The starting design was a 118-residue nanobody (VHH), modelled against a largely helical surface of a tetratricopeptide repeat protein.

Target sequence: MLDGQDAESLALLGALLEQDPACAQAHYLLGAQQAQLGELGVAEQEFTRALQLAPGLVMARFQMGQLLLVTARNSEAVQMLMPLSESVDGAIGAYASALISIANDHIELAISQLQMGLAQPQPLAALQVDMQRLARMLSEGQQTAETMQADTAEALPGASMLLSNYSRYN

Starting design: QWQLVESGGGLVQAGGSLRLSCTASGFDISPYVVGWYRQTAGNEREWVAFIIFIGRTNYADSVKGRFTISRDNAKNTVYLQMNSLKPEDTAVYYCAARRLLILSRPHWGQGTPVTVSS

Structure prediction before any mutation:
């Protein structure tokens, strides 16, 4: 399932890590790329290394929380996301609170928290898209149908563009 | 390799039932959003139902009350139970899996044809 942009991104990140194995940002970007490709075990290892090297990487922590949540590791997701919900203002803090609410099976609260985050200035367009999709999928009705119909579209940005969209926040 | 394989389609009389299966091989389907879509000749694919990683489901209005989507993570499989079938449900049915929290395009199965005769 690798395309040429994915292979190029993996090769670039590999080269960066050969030159600087302690680069927290490179580990985070590799983790994000591997998560994009569905290699969630590798992604977790790389996010873990990024956070060991630089515990304050907001998007590494957020994406690790997302990974833990979608793999049903709810208590770990809450622990990972709690610092963001408590200490980061604006959209990302609200989104972290929403993911925590999902982990606690408080789905109506999660929808409300996603909407609060979406009403804030958005630091990352790709994150906004992801959180809009999540809110629509948790909700019932016509918004959900429109979201799933749009998912038949083929084109998404390559891995290097996704890295750019998420990486600037850290 | 990563595959989604649909099965369970076929010919059925109006009012009858079929259960479609979408089985993942080479990867764990549990963190994915899985949707069923259908397509008739000359038309775009139409969304039918989805299930997300926490088990929440939704349905197109045309199938509510008749179709039920479910998942069995131990079998790495998502099902579409189709009851009270109508001739207008005749289509090729596709499953698609995508990661919810990272931008990606869906990965499609090859489709399973369903024909509902009067």
């Amino acid at each position: 399932m690798l395309d040429g942009q994915d292979a190029e991104s993996l090769a670039l990140l590999g080269a960066l890590l050969e030159q600087d194995p302690a680069c927290a940002q490179a580990h985070y970007l590799l983790g994000a790329q591997q998560a994009q490709l569905g290699e969630l075990g590798v992604a977790e290892q790389e996010f873990t290394r990024a956070l060991q090297l630089a515990p304050g990487l907001v998007m590494a922590r957020f994406q690790m929380g997302q990974l833990l949540l979608v793999t049903a590791r709810n208590s770990e997701a809450v622990q990972m996301l709690m610092p963001l919900s408590e200490s980061v203002d604006g959209a990302i803090g609200a989104y972290a609170s929403a993911l925590i609410s999902i982990a606690n099976d408080h789905i109506e609260l999660a929808i409300s928290q996603l909407q609060m985050g979406l009403a804030q200035p958005q630091p990352l367009a790709a994150l906004q898209v992801d959180m809009q999709r999540l809110a629509r999928m948790l909700s019932e009705g016509q918004q959900t149908a429109e979201t799933m119909q749009a998912d038949t579209a083929e084109a998404l940005p390559g891995a290097s563009m996704l890295l750019s969209n998420y990486s600037r926040y850290n | 390799q990563w595959q989604l394989v649909e099965s369970g389609g076929g010919l059925v009389q109006a009012g009858g039932s079929l259960r479609l299966s979408c089985t993942a091989s080479g990867f764990d389907i549990s963190p994915y959003v899985v949707g069923w879509y259908r397509q008739t000749a000359g038309n775009e694919r139409e969304w039918v139902a989805f299930i997300i990683f926490i088990g929440r489901t939704n349905y197109a209005d045309s199938v509510k009350g008749r179709f039920t989507i479910s998942r069995d993570n131990a079998k790495n499989t998502v099902y579409l139970q189709m009851n009270s079938l109508k001739p207008e449900d005749t289509a090729v049915y596709y499953c698609a899996a995508r990661r919810l929290l990272i931008l990606s395009r869906p990965h499609w199965g090859q489709g399973t044809p369903v024909t509902v005769s009067s």

Structures were computed rather than measured, and every verdict on binding is a prediction drawn from the modelled interface. Numbering is sequential along each chain and follows no antibody scheme.

In CDR1 and CDR2, binder P31 and F53 lay against target V70, I54 met target I107, and V33, F50 and I52 gathered around target M137. Binder R56 formed a salt bridge with target E140. In CDR3, R98 and L100 lay beside target R133, R99 and L103 reached target Q36, and L101 rested on target Q66 and V70. Framework residues, including W2 and W47, extended the interface. Each design was made from, and compared with, the best one so far, called the template.

N58S/L101D was predicted to weaken binding. In the template, binder N58 hydrogen-bonded to the backbone of target S139, and L101 covered target Q66 and V70. The variant could not be placed reliably, so its contacts were unknown. An aspartate would be costly to bury against valine, but the effects of the two mutations could not be separated.

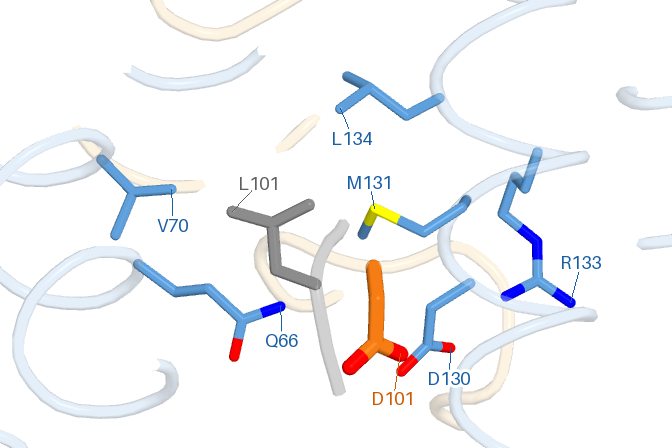
L101D laid onto the template's pose near target Q66, V70 and L134, with the old side chain gray, the new one orange and target residues blue. Here and below, any dashes link polar atoms that lie close in one sampled model; only those that persist from model to model count as bonds in the text.

F53M/P106Q was also less likely to bind, by the model. Binder F53 had rested against target L69 and V70, whereas P106 had no consistent partner. Again no dependable pose emerged. Loss of the aromatic ring or of the proline's restraint on CDR3 could have been responsible.

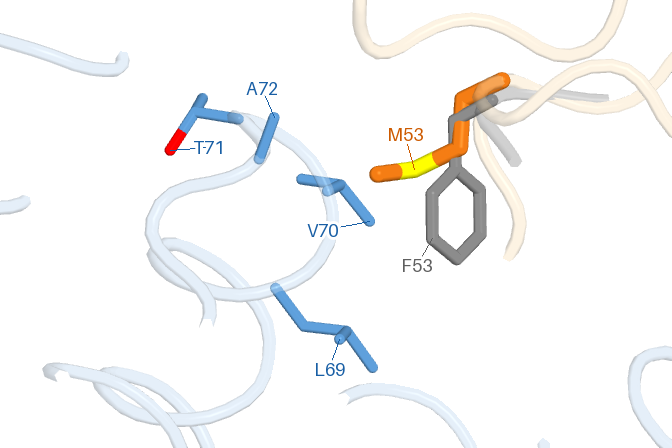
F53M laid onto the template's pose, beside target L69, V70, T71 and A72.

With I102F in CDR3, predicted affinity increased, and this design became the template. The isoleucine had only grazed target Q36, Q63 and D130. The phenylalanine settled among target A35, L40, Q63, Q66 and L67, and its backbone hydrogen-bonded to target D130. The larger ring probably filled a partly hydrophobic pocket, outweighing the loss of the bond from binder N58 to target S139.

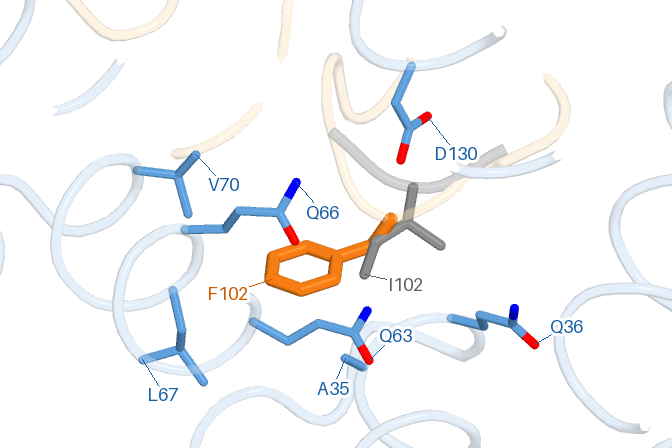
I102F among target A35, Q63, Q66, L67 and D130.

R98E/R99I was predicted to strengthen binding greatly, and both mutations were carried forward. Binder R98 had held a positive charge close to target R133, and E98 replaced that pairing with a salt bridge. At position 99, a hydrogen bond to the backbone of target Q36 gave way to nonpolar contact with target L40 and V70. The pose shifted, bringing binder F102 to target M59 and releasing framework contacts with target Q149 and T152. Both charge matching and hydrophobic burial plausibly helped, although neither mutation was tested alone.

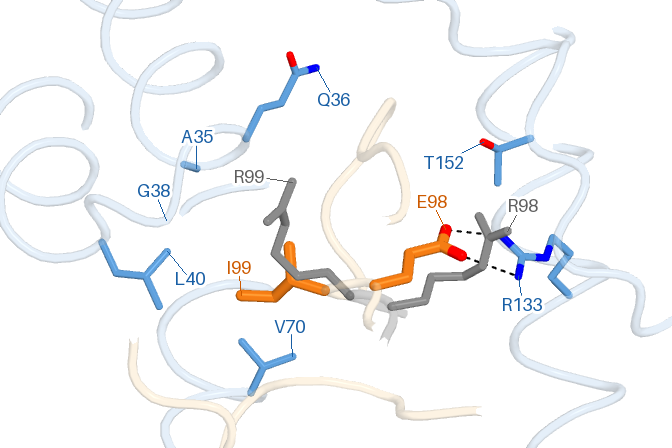
R98E/R99I with target Q36, L40, V70 and R133.

L103R made the nanobody more likely to bind, by the model, and was added to the template. The leucine had touched target A126 and S160 while its backbone bonded to target Q36 and D130. The arginine instead lay along D130 and formed a salt bridge with it, a likely source of the gain. The pose moved again, and framework D61 acquired a hydrogen bond to target Q142.

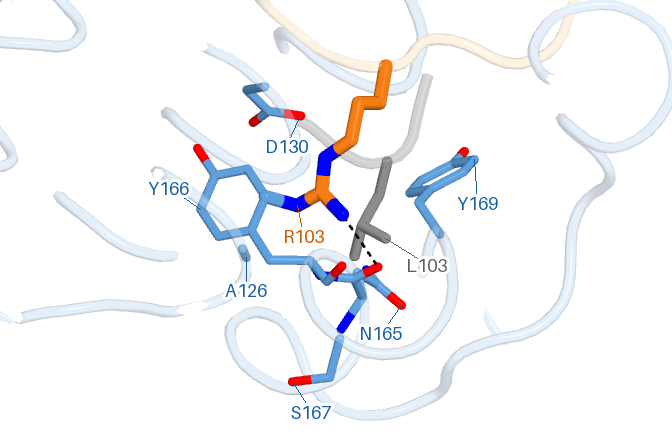
L103R near target A126, D130 and Y166, with the earlier binder laid onto the new pose.

Predicted affinity decreased with P31S/R103G. In CDR1, the serine kept the proline's contact with target V70 and bonded to its backbone, but no longer reached target L40. The glycine gave up the salt bridge with target D130. As the pose shifted, binder I54 left target I107 and F102 left target L40. This design alone could not assign the loss to either mutation.

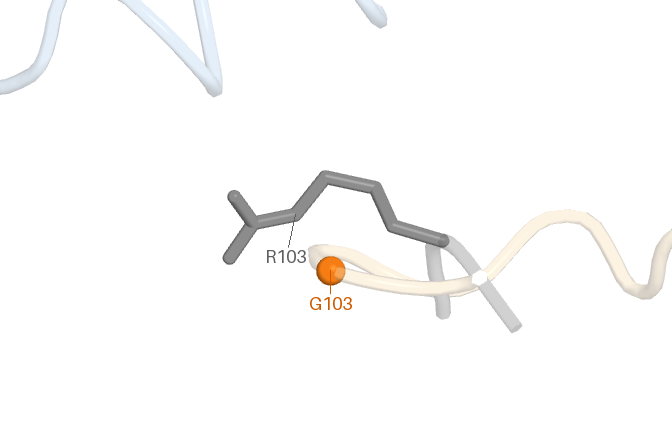
R103G with the earlier binder laid onto the new pose and no target residue near enough to be drawn.

P31E was predicted to be severely damaging. The proline had sat against target L40 and V70, whereas the glutamate contacted target T71 instead. A carboxylate was probably a poor match for this nonpolar patch, and CDR1 may also have lost useful rigidity. The bond between binder D61 and target Q142 disappeared too.

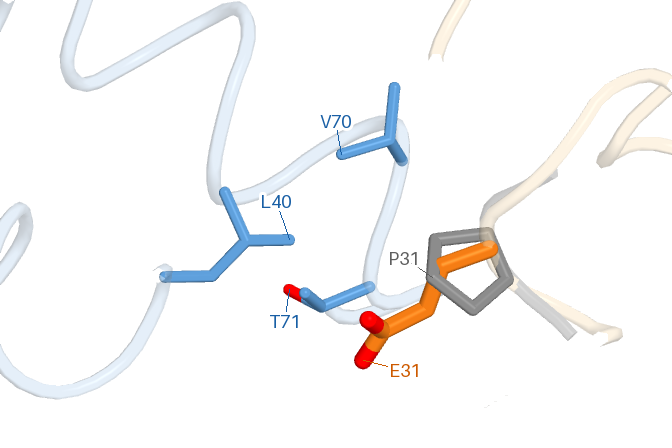
P31E beside target L40, V70 and T71.

L100V/S104L lowered predicted affinity sharply. Binder L100 had spanned target R133, L134 and M137, and the shorter valine failed to reach L134. L104 made fuller contact with target Q36 than the serine had and added target L37, but binder F102 lost target Q63. The shortening at 100, a disturbance of CDR3 by the bulk at 104, or both may have outweighed the added contacts.

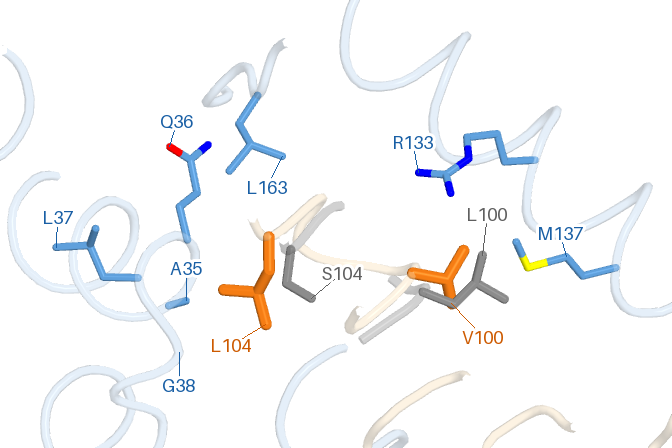
L100V/S104L with target Q36, L37, R133 and M137.

The charge reversal R103E was predicted to weaken binding. The glutamate lay against target A126 and bonded to target D130 through its own backbone, but the salt bridge was gone. In the shifted pose, binder L101 also parted from target V70 and L134. An acid facing target R133 had been part of an earlier gain, whereas this one faced another acid, suggesting that the preferred charge depended on the immediate partner.

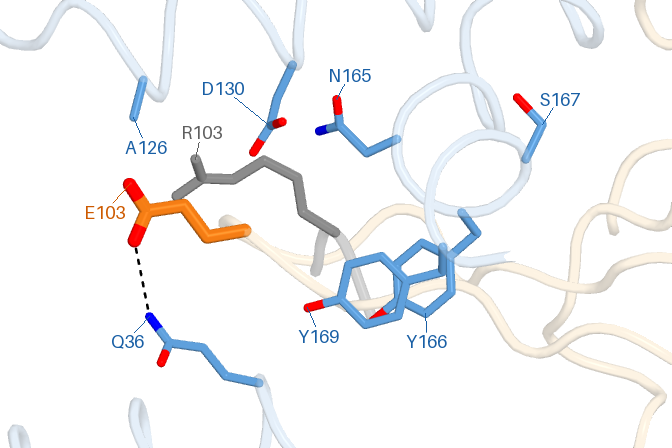
R103E near target Q36, A126 and D130.

I52W in CDR2 left the design less likely to bind, by the model. The isoleucine had contacted target M137, and the tryptophan reached target L134 and L138 as well. However, binder I54 lost target I107 and L100 lost target L134. The bulky indole may have gained its contacts by displacing neighbours that were already well seated.

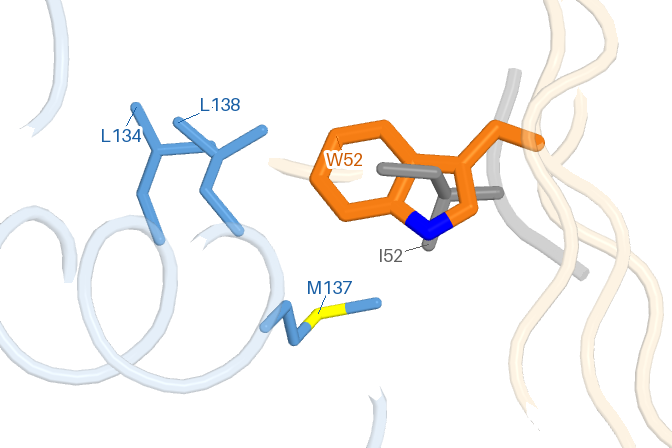
I52W against target L134, M137 and L138.

S30V/F50R was predicted to be tolerated, with no clear gain, and the template was retained. Binder residue 30 only brushed target V70, whether serine or valine. R50 kept the phenylalanine's contact with target M137 and traded target T144 for a hydrogen bond to target Q143. The arginine's aliphatic stem may have stood in for the ring while its tip found a polar partner.

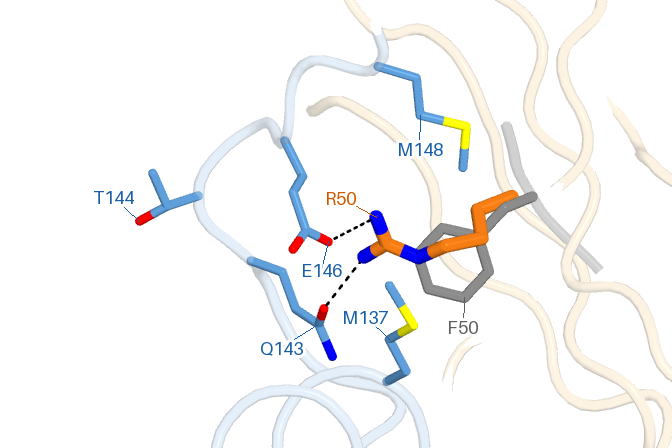
F50R with target M137, Q143, T144 and M148.

R103G by itself decreased predicted affinity. The glycine backbone bonded to target Q36, but no side chain remained to pair with target D130. The pose shifted, separating binder L100 from target R133 and L101 from target V70. This supported a role for the salt bridge and showed that R103G could have accounted for the earlier P31S/R103G result, leaving the effect of P31S unresolved.

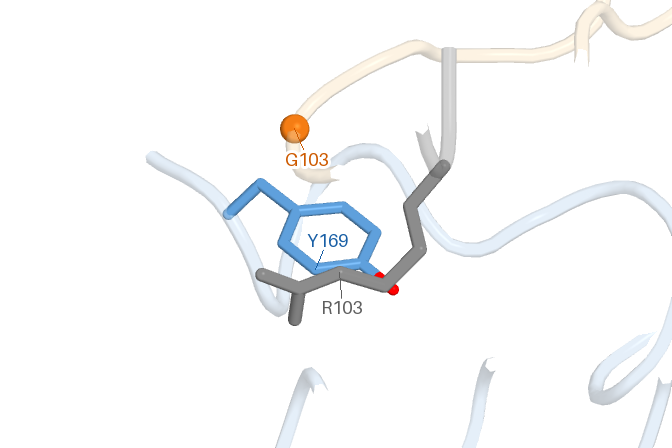
R103G near target Y169, with the earlier binder laid onto the new pose.

R103G/P106L was likewise predicted to be damaging. Here the glycine backbone bonded to target D130, which apparently did not make up for the missing salt bridge, and binder F102 lost target L40. Neither proline nor leucine at 106 engaged the target consistently, and there was no sign that P106L compensated.

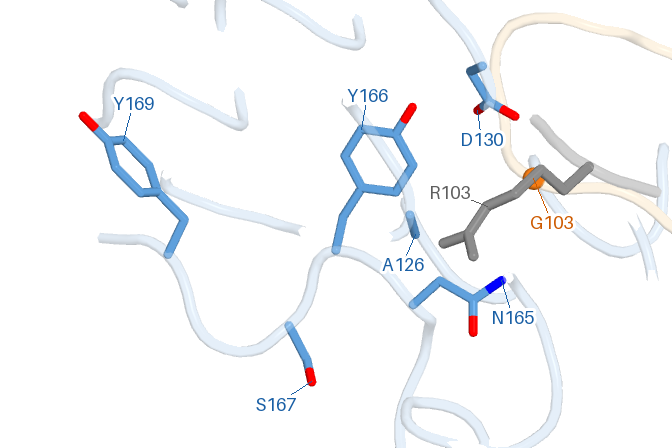
R103G near target A126, D130 and Y166.

F53E/R105I was far less likely to bind, by the model. Binder F53 had covered target L69 and V70, while the glutamate retained only V70. In CDR3, R105 had formed salt bridges with target D3 and D6, and the isoleucine found no lasting partner. Binder I52 also lost target M137. The design both placed a charge on a hydrophobic surface and removed one from an acidic site, and either could have driven the decline.

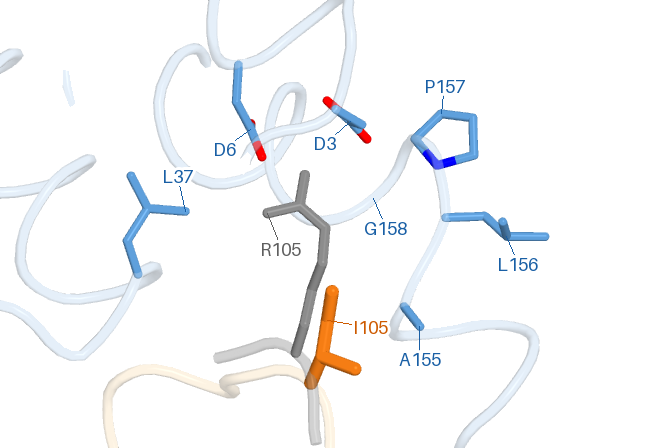
R105I with target D3, D6 and L37.

Y32V in CDR1 was predicted to weaken binding. The tyrosine had only skimmed target G38, and the valine made no persistent contact, so the local contacts offered little explanation. The bond from binder D61 to target Q142 was lost, but this had also happened with many unrelated mutations.

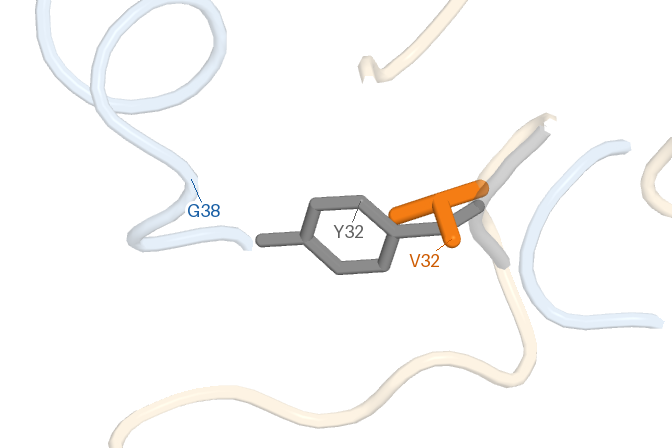
Y32V beside target G38.

Predicted affinity was essentially unchanged by I54F, and the mutation was not kept. The phenylalanine preserved this CDR2 position's contacts with target I102 and I107 and added target L138. The patch seemed to accept either hydrophobic side chain without rewarding the larger one.

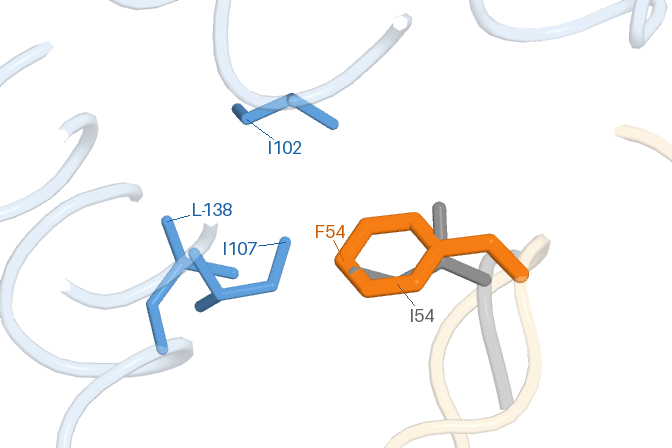
I54F against target I102, I107 and L138.

The best design overall carried R98E/R99I/I102F/L103R, all in CDR3. It was predicted to bind far more strongly than the starting design, and its interface was modelled with confidence.

Final design: QWQLVESGGGLVQAGGSLRLSCTASGFDISPYVVGWYRQTAGNEREWVAFIIFIGRTNYADSVKGRFTISRDNAKNTVYLQMNSLKPEDTAVYYCAAEILLFRSRPHWGQGTPVTVSS

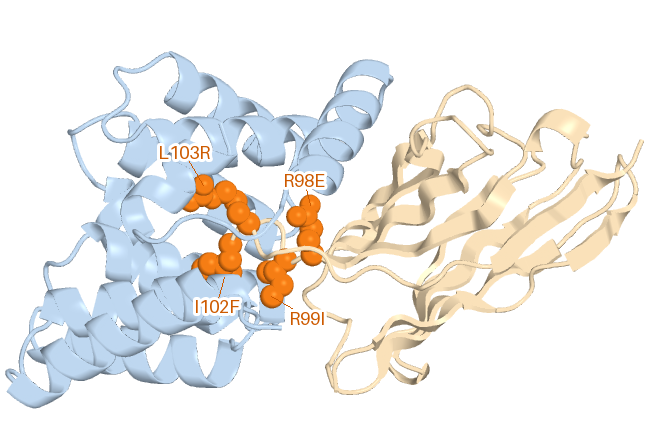
The whole final complex, with the target pale blue, the binder pale orange and the side chains of R98E/R99I/I102F/L103R as orange spheres.

Against this target, the predictions favored a CDR3 with a hydrophobic centre flanked by matched charges. The centre comprised an aromatic F102 among target A35, L40, Q63, Q66 and L67, with aliphatic I99, L100 and L101 covering target L40, V70, L134 and M137. The charges were an acid at binder 98 facing target R133, an arginine at 103 facing target D130, and another at 105 facing target D3 and D6. Support was most direct for F102 and R103, since the other positions were changed only in pairs. Outside CDR3, the favored design kept nonpolar P31 and F53 on the patch around target V70, a compact I52 on target M137, and Y32, while position 54 accepted isoleucine or phenylalanine.

The predictions argued against acidic side chains near target V70, loss of the positive charge facing target D130, and tryptophan at binder 52. Less directly, they disfavored a positive charge beside target R133 and the pairing of a shorter residue at binder 100 with a bulkier one at 104. A larger side chain with more contacts was not, by itself, enough to raise predicted affinity.